# Study Guide: Mutations in an Antibody Fv Against an Ankyrin Repeat Protein

The target is an ankyrin repeat domain-containing protein from Nocardiaceae.

Target sequence: MTEPTPSDLTALRARAAGGDQDAIDELVEQGTVDDLRSLAAAGNSDAVDMLVERAGEREDRDELQRLAAGGSQDAADILEELDG

Starting antibody Fv, the first incumbent: VH: QVQLQQSDAELVKPGASVKISCKASGYTFTKHWMHWAKQKPEQGLEWIGYIAIKNGATKYNEKFKGKATLTADKSSSTAYMQLNSLTSEDSAVYFCKRAYLKHWGQGTTLTVSS VL: DIQMTQSPASLSVSVGETVTITCRASENIRYRLAWYQQKQGKSPQLLVYAARILHDGVPSRFSGSGSGTQYSLKINSLQSEDFGSYYCQHRKGSQLTFGGGTRLEIK

A model of the two together, with the target as the first chain:
Amino acid sequence: MTEPTPSDLTALRARAAGGDQDAIDELVEQGTVDDLRSLAAAGNSDAVDMLVERAGEREDRDELQRLAAGGSQDAADILEELDG
Amino acid sequence: QVQLQQSDAELVKPGASVKISCKASGYTFTKHWMHWAKQKPEQGLEWIGYIAIKNGATKYNEKFKGKATLTADKSSSTAYMQLNSLTSEDSAVYFCKRAYLKHWGQGTTLTVSS
Amino acid sequence: DIQMTQSPASLSVSVGETVTITCRASENIRYRLAWYQQKQGKSPQLLVYAARILHDGVPSRFSGSGSGTQYSLKINSLQSEDFGSYYCQHRKGSQLTFGGGTRLEIK
């Protein structure tokens, strides 16, 4: 999977803002954390799932706590494993 | 850097018990659960269970209930897996694996031979 | 219980070829899938997490894809150091499930 350039992400964001579902799906897969947060705030459950997995890999307990407070059971489960 | 150092290979007779250790370093031992997995030659990996180090709570794959017992010693930062009533089906490499995702022990080979 | 069916079980290929390994889940697993590489005599090492995200230090010739119940690991331009076994792993809560593995042999 080729990592997108900054201009590639700009094009995806523009298409996603216009409602292009293919662009939204690609942005979930290739976007930044900020892109994922924006999609999650807009109700995209795949973006939430990706944020949870990234936070788990980084052992980012603060982000996992925020995602769990927002309703992610998966974030709560990972946080428990990282709390001992 | 995170390290999980497992005990040496074991050669044991059927019917015996063995206790495999996994000594952790490079992180706060009580801040991560420990998983265990079994790998037989020519067969894949099987999840055995986990132990929540802080409070000792465990969960086992149903296949391994009664076979495996997971414990931990916080003072030595060491997790243990005891295997009971050994048969040749228990001959395998056993791994400890720290939550989440990345860190595995080097494996402990168990050979059960008459 | 979730079943993870990995294919092929083994594969002989030449250096420079492209390989695809698949993992099929018995239910939607929502990107909760990791890929591990295990070289002979070694412990598994993380290649991909969240179905698609390359772990730091993994060469870009590796890529993960898929959604729902079907996921794939692709290796472009196979190198001699890529031989070994590959496993998918799914997590449901704190329970782990592994695929049956794929042994990749260099022809």

The structures and the effects on binding are all computed, so treat them as reasonable guesses and not as laboratory results. Antibody numbering runs sequentially along each chain.

## VH p.Ala99Asn/p.Leu101Gly/VL p.Arg32Gln

Q: Two mutations fall in CDR-H3 and one in CDR-L1. How does this mutant compare with the starting design?

A: It is predicted to bind more tightly, and it becomes the incumbent. VH Ala99 only packs against the target's Glu81, whereas Asn99 also hydrogen-bonds to it. VH Leu101 packs on target Glu57, and Gly101 leaves little more than a graze there. VL Arg32 gives up a salt bridge with target Asp74, but Gln32 hydrogen-bonds to both Asp74 and Glu53. A plausible reason is that polar side chains suit this acidic surface, though the three mutations arrive together and none can be credited alone.

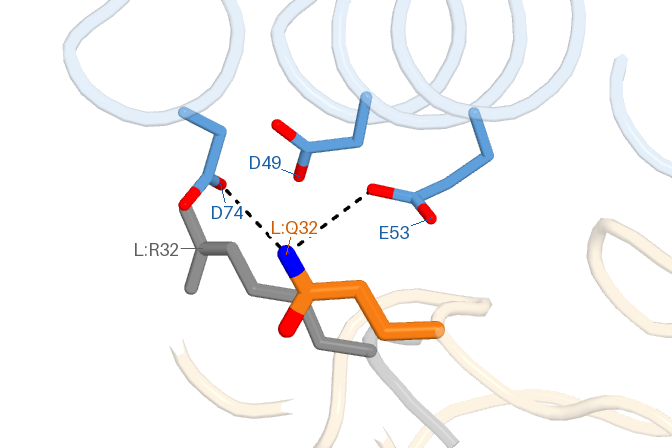
Close-up of VL p.Arg32Gln with target residues Asp49, Glu53 and Asp74; the old side chain is gray, the new one orange and the target blue. Only one of the repeated predictions is pictured each time, with dashes for its possible hydrogen bonds; the description keeps to bonds found in a majority of the models.

## VL p.Ile53Phe

Q: Position 53 is in CDR-L2. What happens when its branched aliphatic side chain becomes an aromatic ring?

A: The mutation is predicted to be helpful, and the mutant is the new incumbent. In the previous incumbent, VL Ile53 packs only on the target's Arg54. Phe53 keeps that contact and adds Val33, Leu36 and Met50. Because this is a single change, the gain belongs to it. The likely reason is size: the larger hydrophobic ring covers more of a greasy patch on the target.

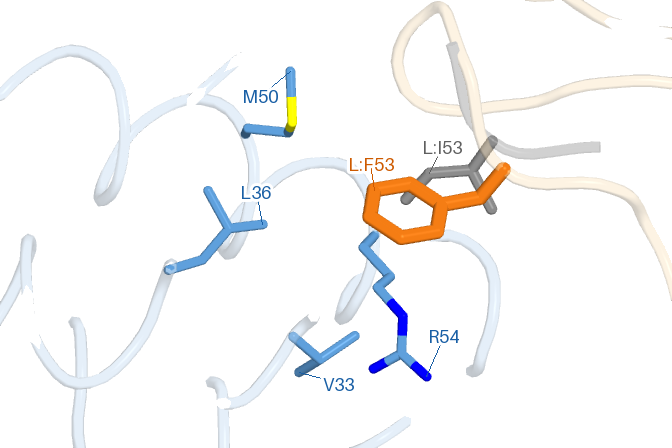
Close-up of VL p.Ile53Phe with target residues Val33, Leu36, Met50 and Arg54.

## VL p.Asp56Glu

Q: This CDR-L2 mutation lengthens an acidic side chain by one carbon and keeps its charge. Does it matter?

A: It is predicted to be harmless, with binding about the same, so the incumbent stays. Neither VL Asp56 nor Glu56 holds a steady contact with the target, which fits the flat result. A new backbone-to-backbone hydrogen bond between VH Gly101 and target Glu57 appears in the model without any clear benefit.

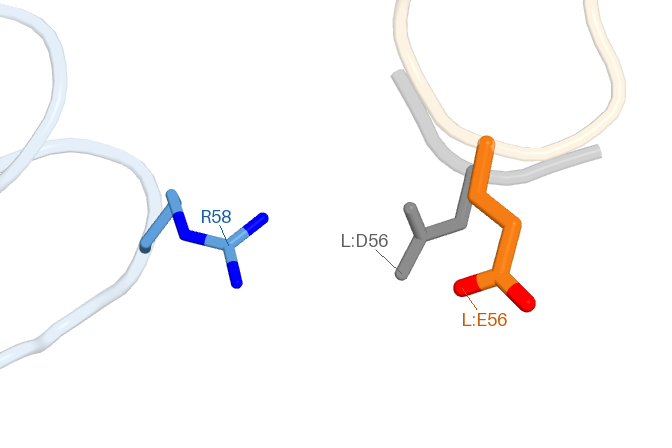
Close-up of VL p.Asp56Glu with target residue Arg58.

## VH p.Tyr100Asn/VL p.Gln32Ser/p.Phe53Glu

Q: One mutation is in CDR-H3, one in CDR-L1 and one in CDR-L2. What becomes of the mutant?

A: It is predicted to bind much more weakly, and the incumbent is kept. VH Tyr100 packs on the target's Gly56, Ile78, Glu81 and Leu82; Asn100 replaces all of that with a hydrogen bond to Glu59. VL Ser32 still reaches Glu53 but loses the hydrogen bond to Asp74. VL Glu53 forms a salt bridge with Arg54, yet the packing on Val33, Leu36 and Met50 is gone. Losing two aromatic rings probably costs more than the new polar contacts return, although the trio cannot be separated.

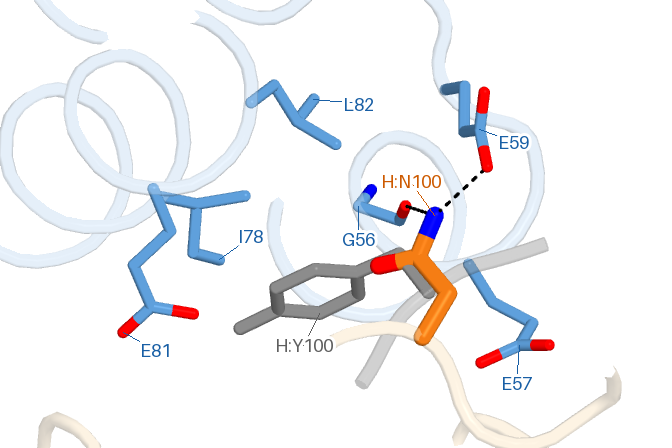
Close-up of VH p.Tyr100Asn with target residues Gly56, Glu57, Glu59, Ile78, Glu81 and Leu82.

## VH p.Asn99Lys/VL p.Tyr31Asn/p.Ser94His

Q: These mutations touch CDR-H3, CDR-L1 and CDR-L3. Can a lysine near acidic target residues carry the mutant?

A: No; the mutant is predicted to be far weaker than the incumbent, which remains. VH Lys99 does gain a salt bridge with target Glu81, and VL His94 hydrogen-bonds to Glu80 and Glu81. On the other side, VL Tyr31 packs on the target's Val28, Asp46 and Met50, while Asn31 keeps only Met50. The smaller, non-aromatic Asn31 may explain part of the loss, but the contacts do not settle which mutation does the damage.

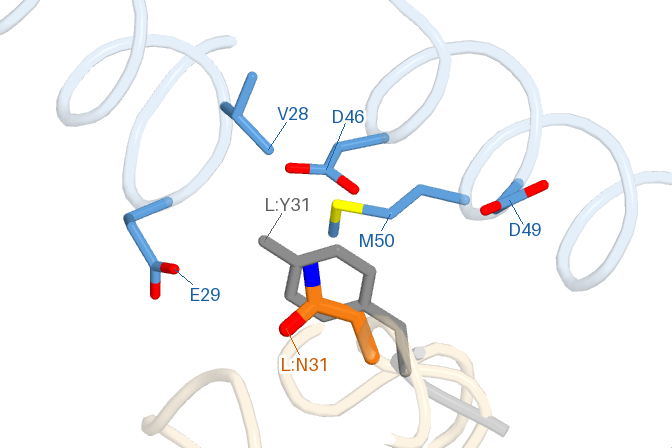
Close-up of VL p.Tyr31Asn with target residues Val28, Glu29, Asp46, Asp49 and Met50.

## VL p.Tyr31Asn/p.Tyr49Ile/p.Ser94Thr

Q: All three mutations are in the light chain: CDR-L1, the framework beside CDR-L2, and CDR-L3. How does the mutant fare?

A: Binding is predicted to be much weaker, so the incumbent stands. The whole pose shifts. VL Asn31 just brushes the target's Asp46. VL Tyr49 packs on Arg54, Glu57 and Arg58 and hydrogen-bonds to Arg58, but Ile49 touches only Glu53. VL Ser94 loses its hydrogen bond to Glu81 when it becomes Thr. Removing two aromatic side chains at once likely loosens the light chain's hold, though no single mutation can be blamed.

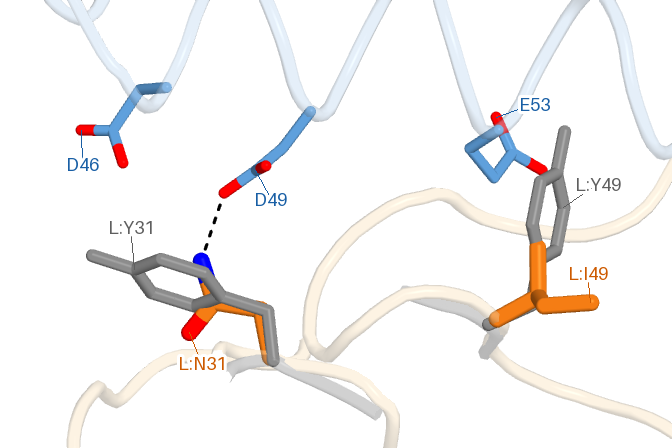
Close-up of VL p.Tyr31Asn and p.Tyr49Ile with target residues Asp46, Asp49 and Glu53, the old binder laid onto the new pose.

## VH p.Gly101Ala/VL p.Arg52Tyr/p.Ser94Asp

Q: Here the mutations sit in CDR-H3, CDR-L2 and CDR-L3. What does the combination do?

A: It is predicted to be very harmful, and the incumbent is unchanged. The backbone hydrogen bond from VH Gly101 to target Glu57 disappears with Ala101. VL Arg52 hydrogen-bonds to the target backbone at Val28, Glu29 and Gly31; Tyr52 makes none of these bonds and packs only on Glu29 and Met50. VL Asp94 loses the bond that Ser94 makes to Glu81. One likely factor is that an added acid is poorly suited to a site already rich in acids, but the three effects are mixed.

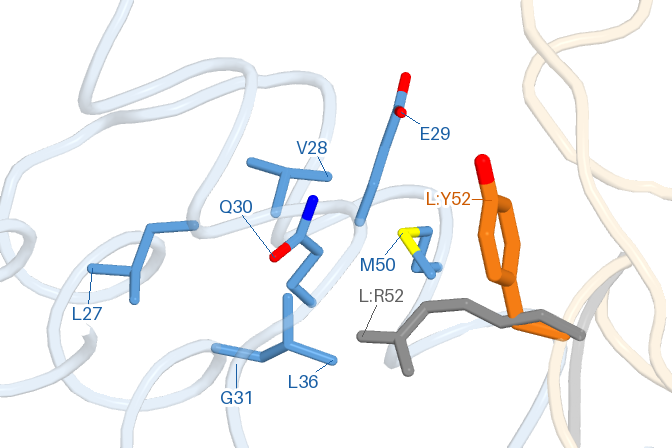
Close-up of VL p.Arg52Tyr with target residues Leu27, Val28, Glu29, Gln30, Gly31, Leu36 and Met50.

## VH p.Gly101Glu

Q: Position 101 in CDR-H3 now carries a large acidic side chain, on its own this time. Is it tolerated?

A: The mutation is predicted to be harmful, and the incumbent stays in place. The backbone hydrogen bond to the target's Glu57 survives, but the new side chain lies against that same glutamate. Like charges repel, which is the probable reason. Elsewhere, VH His35 loses its hydrogen bond to Glu81, and VH Lys54 loses one to the backbone of Asp83.

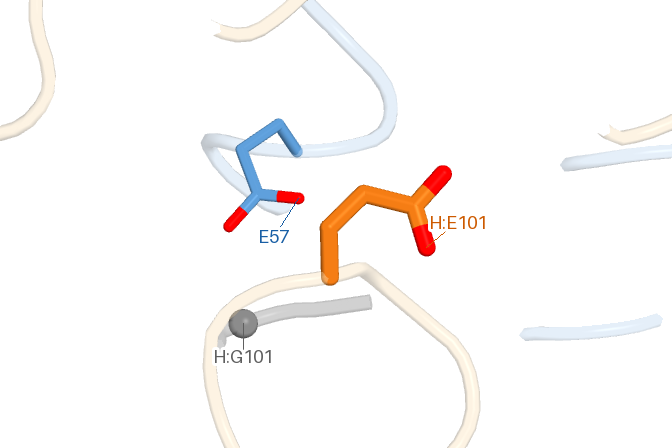
Close-up of VH p.Gly101Glu with target residue Glu57, the old binder laid onto the new pose.

## VH p.Asn99Ser/p.Gly101Leu/VL p.Phe53Ser

Q: Two CDR-H3 mutations join one in CDR-L2. Does this mutant challenge the incumbent?

A: It does not: predicted binding is much weaker, and the incumbent holds. VH Ser99 still packs on target Glu81 but drops the hydrogen bond. VH Leu101 packs on Glu57 in place of Gly101's backbone hydrogen bond. VL Ser53 scarcely meets Arg54 and leaves Val33, Leu36 and Met50 uncovered. A small polar side chain probably cannot fill the space of Phe53, but the other two mutations may contribute.

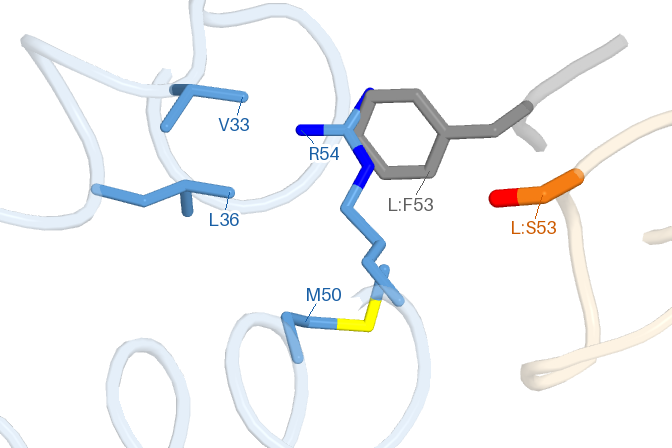
Close-up of VL p.Phe53Ser with target residues Val33, Leu36, Met50 and Arg54.

## VL p.Ala50Val

Q: This single CDR-L2 mutation adds a little hydrophobic bulk. Does it improve the fit?

A: It is predicted to bind more weakly, so the incumbent remains. VL Ala50 packs on the target's Glu53 and Arg54, and Val50 adds Met50 to these. Its neighbors lose out, however: VL Arg30 gives up its salt bridge with Asp74 and its packing on Asp49, and VL Phe53 leaves Met50. The extra bulk may be disturbing these better contacts.

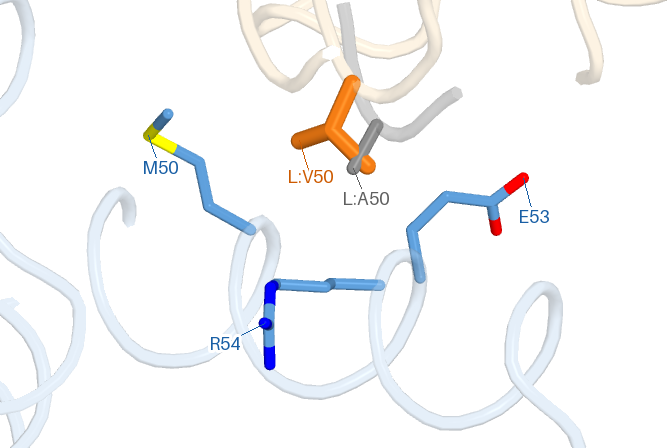
Close-up of VL p.Ala50Val with target residues Met50, Glu53 and Arg54.

## VL p.Phe53Leu

Q: Leucine is hydrophobic like phenylalanine, but smaller and not aromatic. Is it an adequate stand-in in CDR-L2?

A: Predicted binding is weaker, and the incumbent is retained. VL Phe53 packs on the target's Val33, Leu36, Met50 and Arg54, whereas Leu53 keeps only Arg54. Hydrophobicity alone seems insufficient here; the size of the ring appears to matter.

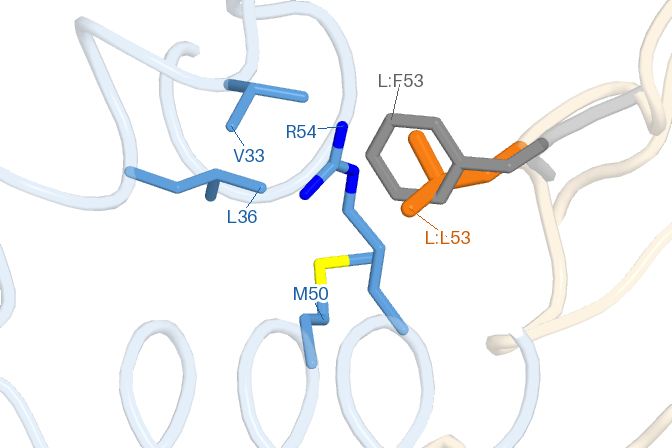
Close-up of VL p.Phe53Leu with target residues Val33, Leu36, Met50 and Arg54.

## VH p.Tyr100Thr/VL p.Tyr49Glu/p.Ala50Phe

Q: One mutation is in CDR-H3, one in the light-chain framework and one in CDR-L2. What does the model make of them?

A: The mutant is predicted to be much worse than the incumbent, which stays. The model cannot place it reliably on the target, so its new contacts cannot be read. What is at stake is clear from the incumbent: VH Tyr100 packs on the target's Gly56, Ile78, Glu81 and Leu82, VL Tyr49 engages Arg54, Glu57 and Arg58, and VL Ala50 sits on Glu53 and Arg54. Losing two aromatic anchors is a reasonable suspicion, not an isolated cause.

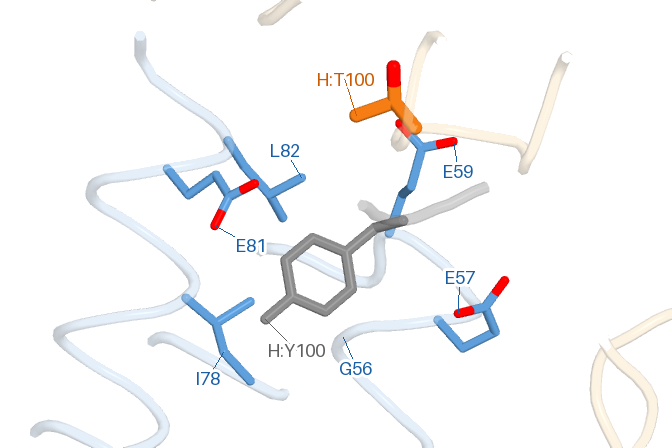
Close-up of VH p.Tyr100Thr with target residues Gly56, Glu57, Glu59, Ile78, Glu81 and Leu82, the variant laid onto the earlier design's pose.

## VH p.Ala57Asp/p.Lys102Ser

Q: One mutation is in CDR-H2 and the other in CDR-H3, where a positive charge is removed. What follows?

A: The mutant is predicted to bind more tightly and takes over as the incumbent. The contacts do not directly explain why. VH position 57 has no steady target contact before or after, and both Lys102 and Ser102 make the same backbone hydrogen bond to the target's Glu57. Around them, VH His32 now packs on Glu59, VH Gly101 gains a backbone-to-backbone hydrogen bond with Glu57, and VL Arg91 gains a salt bridge with Glu57. The two mutations' shares are unknown.

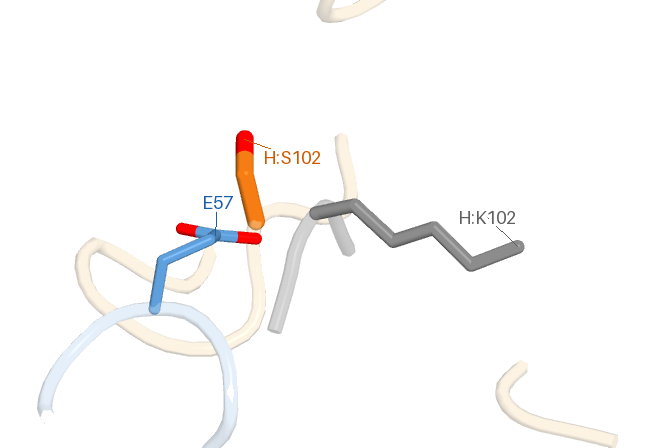
Close-up of VH p.Lys102Ser with target residue Glu57.

## VH p.His32Phe/p.Trp33His/p.Gly101Leu

Q: Two neighboring CDR-H1 mutations are combined with one in CDR-H3. Does the heavy chain keep its grip?

A: The combination is predicted to be strongly harmful, leaving the incumbent as it was. VH Phe32 still packs on the target's Glu59 and Leu82 but loses His32's hydrogen bond to Glu59. VH Trp33 packs on Glu80, Glu81 and Gly84; His33 keeps only Glu81. VH Leu101 retains one backbone hydrogen bond to Glu57 and loses the backbone-to-backbone one. The smaller ring at position 33 may cover too little surface, though the mutations are not separated.

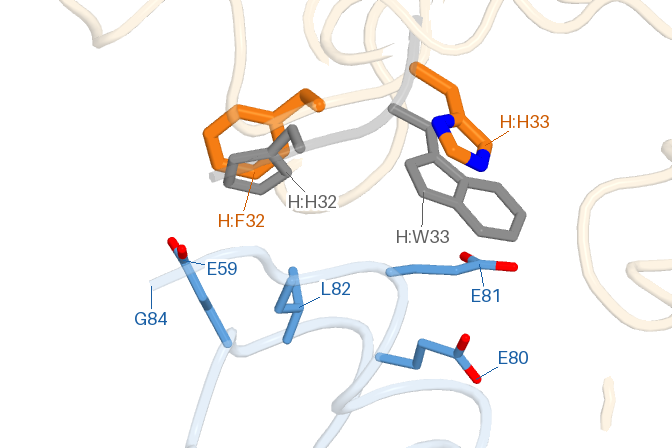
Close-up of VH p.His32Phe and p.Trp33His with target residues Glu59, Glu80, Glu81, Leu82 and Gly84.

## VL p.Tyr49Phe

Q: This framework mutation removes only a hydroxyl group. Is that hydroxyl needed?

A: Apparently not: the mutation is predicted to be harmless, with binding about equal, and the incumbent is kept. VL Phe49 loses the hydrogen bond to the target's Arg58 but packs on Arg54, Glu57 and Arg58 just as Tyr49 does. The shared aromatic ring probably does most of the work.

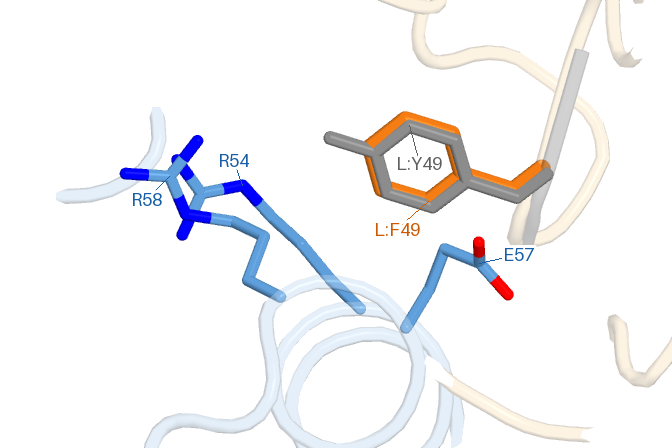
Close-up of VL p.Tyr49Phe with target residues Arg54, Glu57 and Arg58.

## VL p.Arg52Ser

Q: In CDR-L2, a long, positively charged side chain becomes a short, neutral one. What is the effect?

A: Weaker binding is predicted, and the incumbent stays. VL Arg52 hydrogen-bonds to the target backbone at Val28, Glu29 and Gly31 and packs on Glu29, Gln30 and Met50. Ser52 keeps only the bond at Glu29. VL Phe53 also loses Val33 and Leu36. Serine is probably too short to replace arginine's reach.

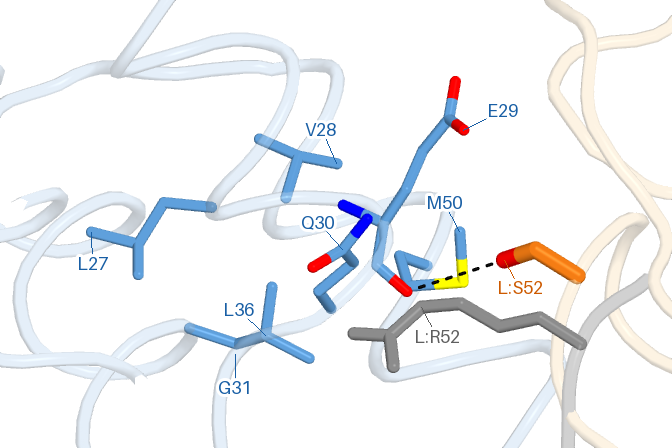
Close-up of VL p.Arg52Ser with target residues Leu27, Val28, Glu29, Gln30, Gly31, Leu36 and Met50.

## The Overall Best Design

The best design is the mutant that carries VH p.Ala57Asp/p.Ala99Asn/p.Leu101Gly/p.Lys102Ser and VL p.Arg32Gln/p.Ile53Phe. It is predicted to bind far more tightly than the starting design.

Final design: VH: QVQLQQSDAELVKPGASVKISCKASGYTFTKHWMHWAKQKPEQGLEWIGYIAIKNGDTKYNEKFKGKATLTADKSSSTAYMQLNSLTSEDSAVYFCKRNYGSHWGQGTTLTVSS VL: DIQMTQSPASLSVSVGETVTITCRASENIRYQLAWYQQKQGKSPQLLVYAARFLHDGVPSRFSGSGSGTQYSLKINSLQSEDFGSYYCQHRKGSQLTFGGGTRLEIK

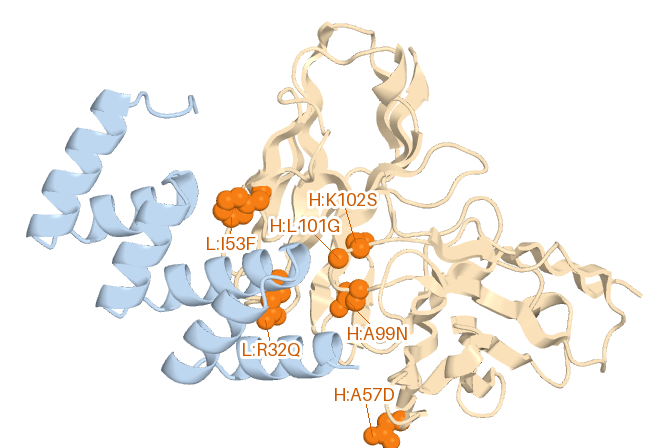
The whole final complex, with the target pale blue, the binder pale orange and the side chains that differ from the start shown as orange spheres.

## What This Target Wants from a Binder

The predictions most clearly favor a large aromatic side chain at VL 53, over the target's Val33, Leu36, Met50 and Arg54: Phe surpasses Ile and Leu in single changes. VL 52 favors Arg, whose reach to the target backbone Ser cannot match. VL 49 accepts Tyr or Phe, so an aromatic ring seems to be enough, and VL 50 favors small Ala over Val.

At VH 101, Gly is favored over Glu beside target Glu57; Ala and Leu also appear in weaker mutants, but only in company. Tyr at VH 100 and VL 31, Trp at VH 33, Asn at VH 99 and Ser at VL 94 look worth keeping, with the same doubt, since their replacements are never tested alone.

The target's surface is rich in Asp and Glu. Basic residues at VH 31, 54 and 98 and VL 30 and 91 form salt bridges with it in the final model, but none of them is varied, so their importance is inferred. More positive charge is not automatically better: the mutant with VH Lys99 is weaker, and the one that loses VH Lys102 is stronger, each alongside other changes. The predictions advise against acidic side chains facing the target's acids, small or polar replacements for the aromatic anchors, and extra bulk at VL 50.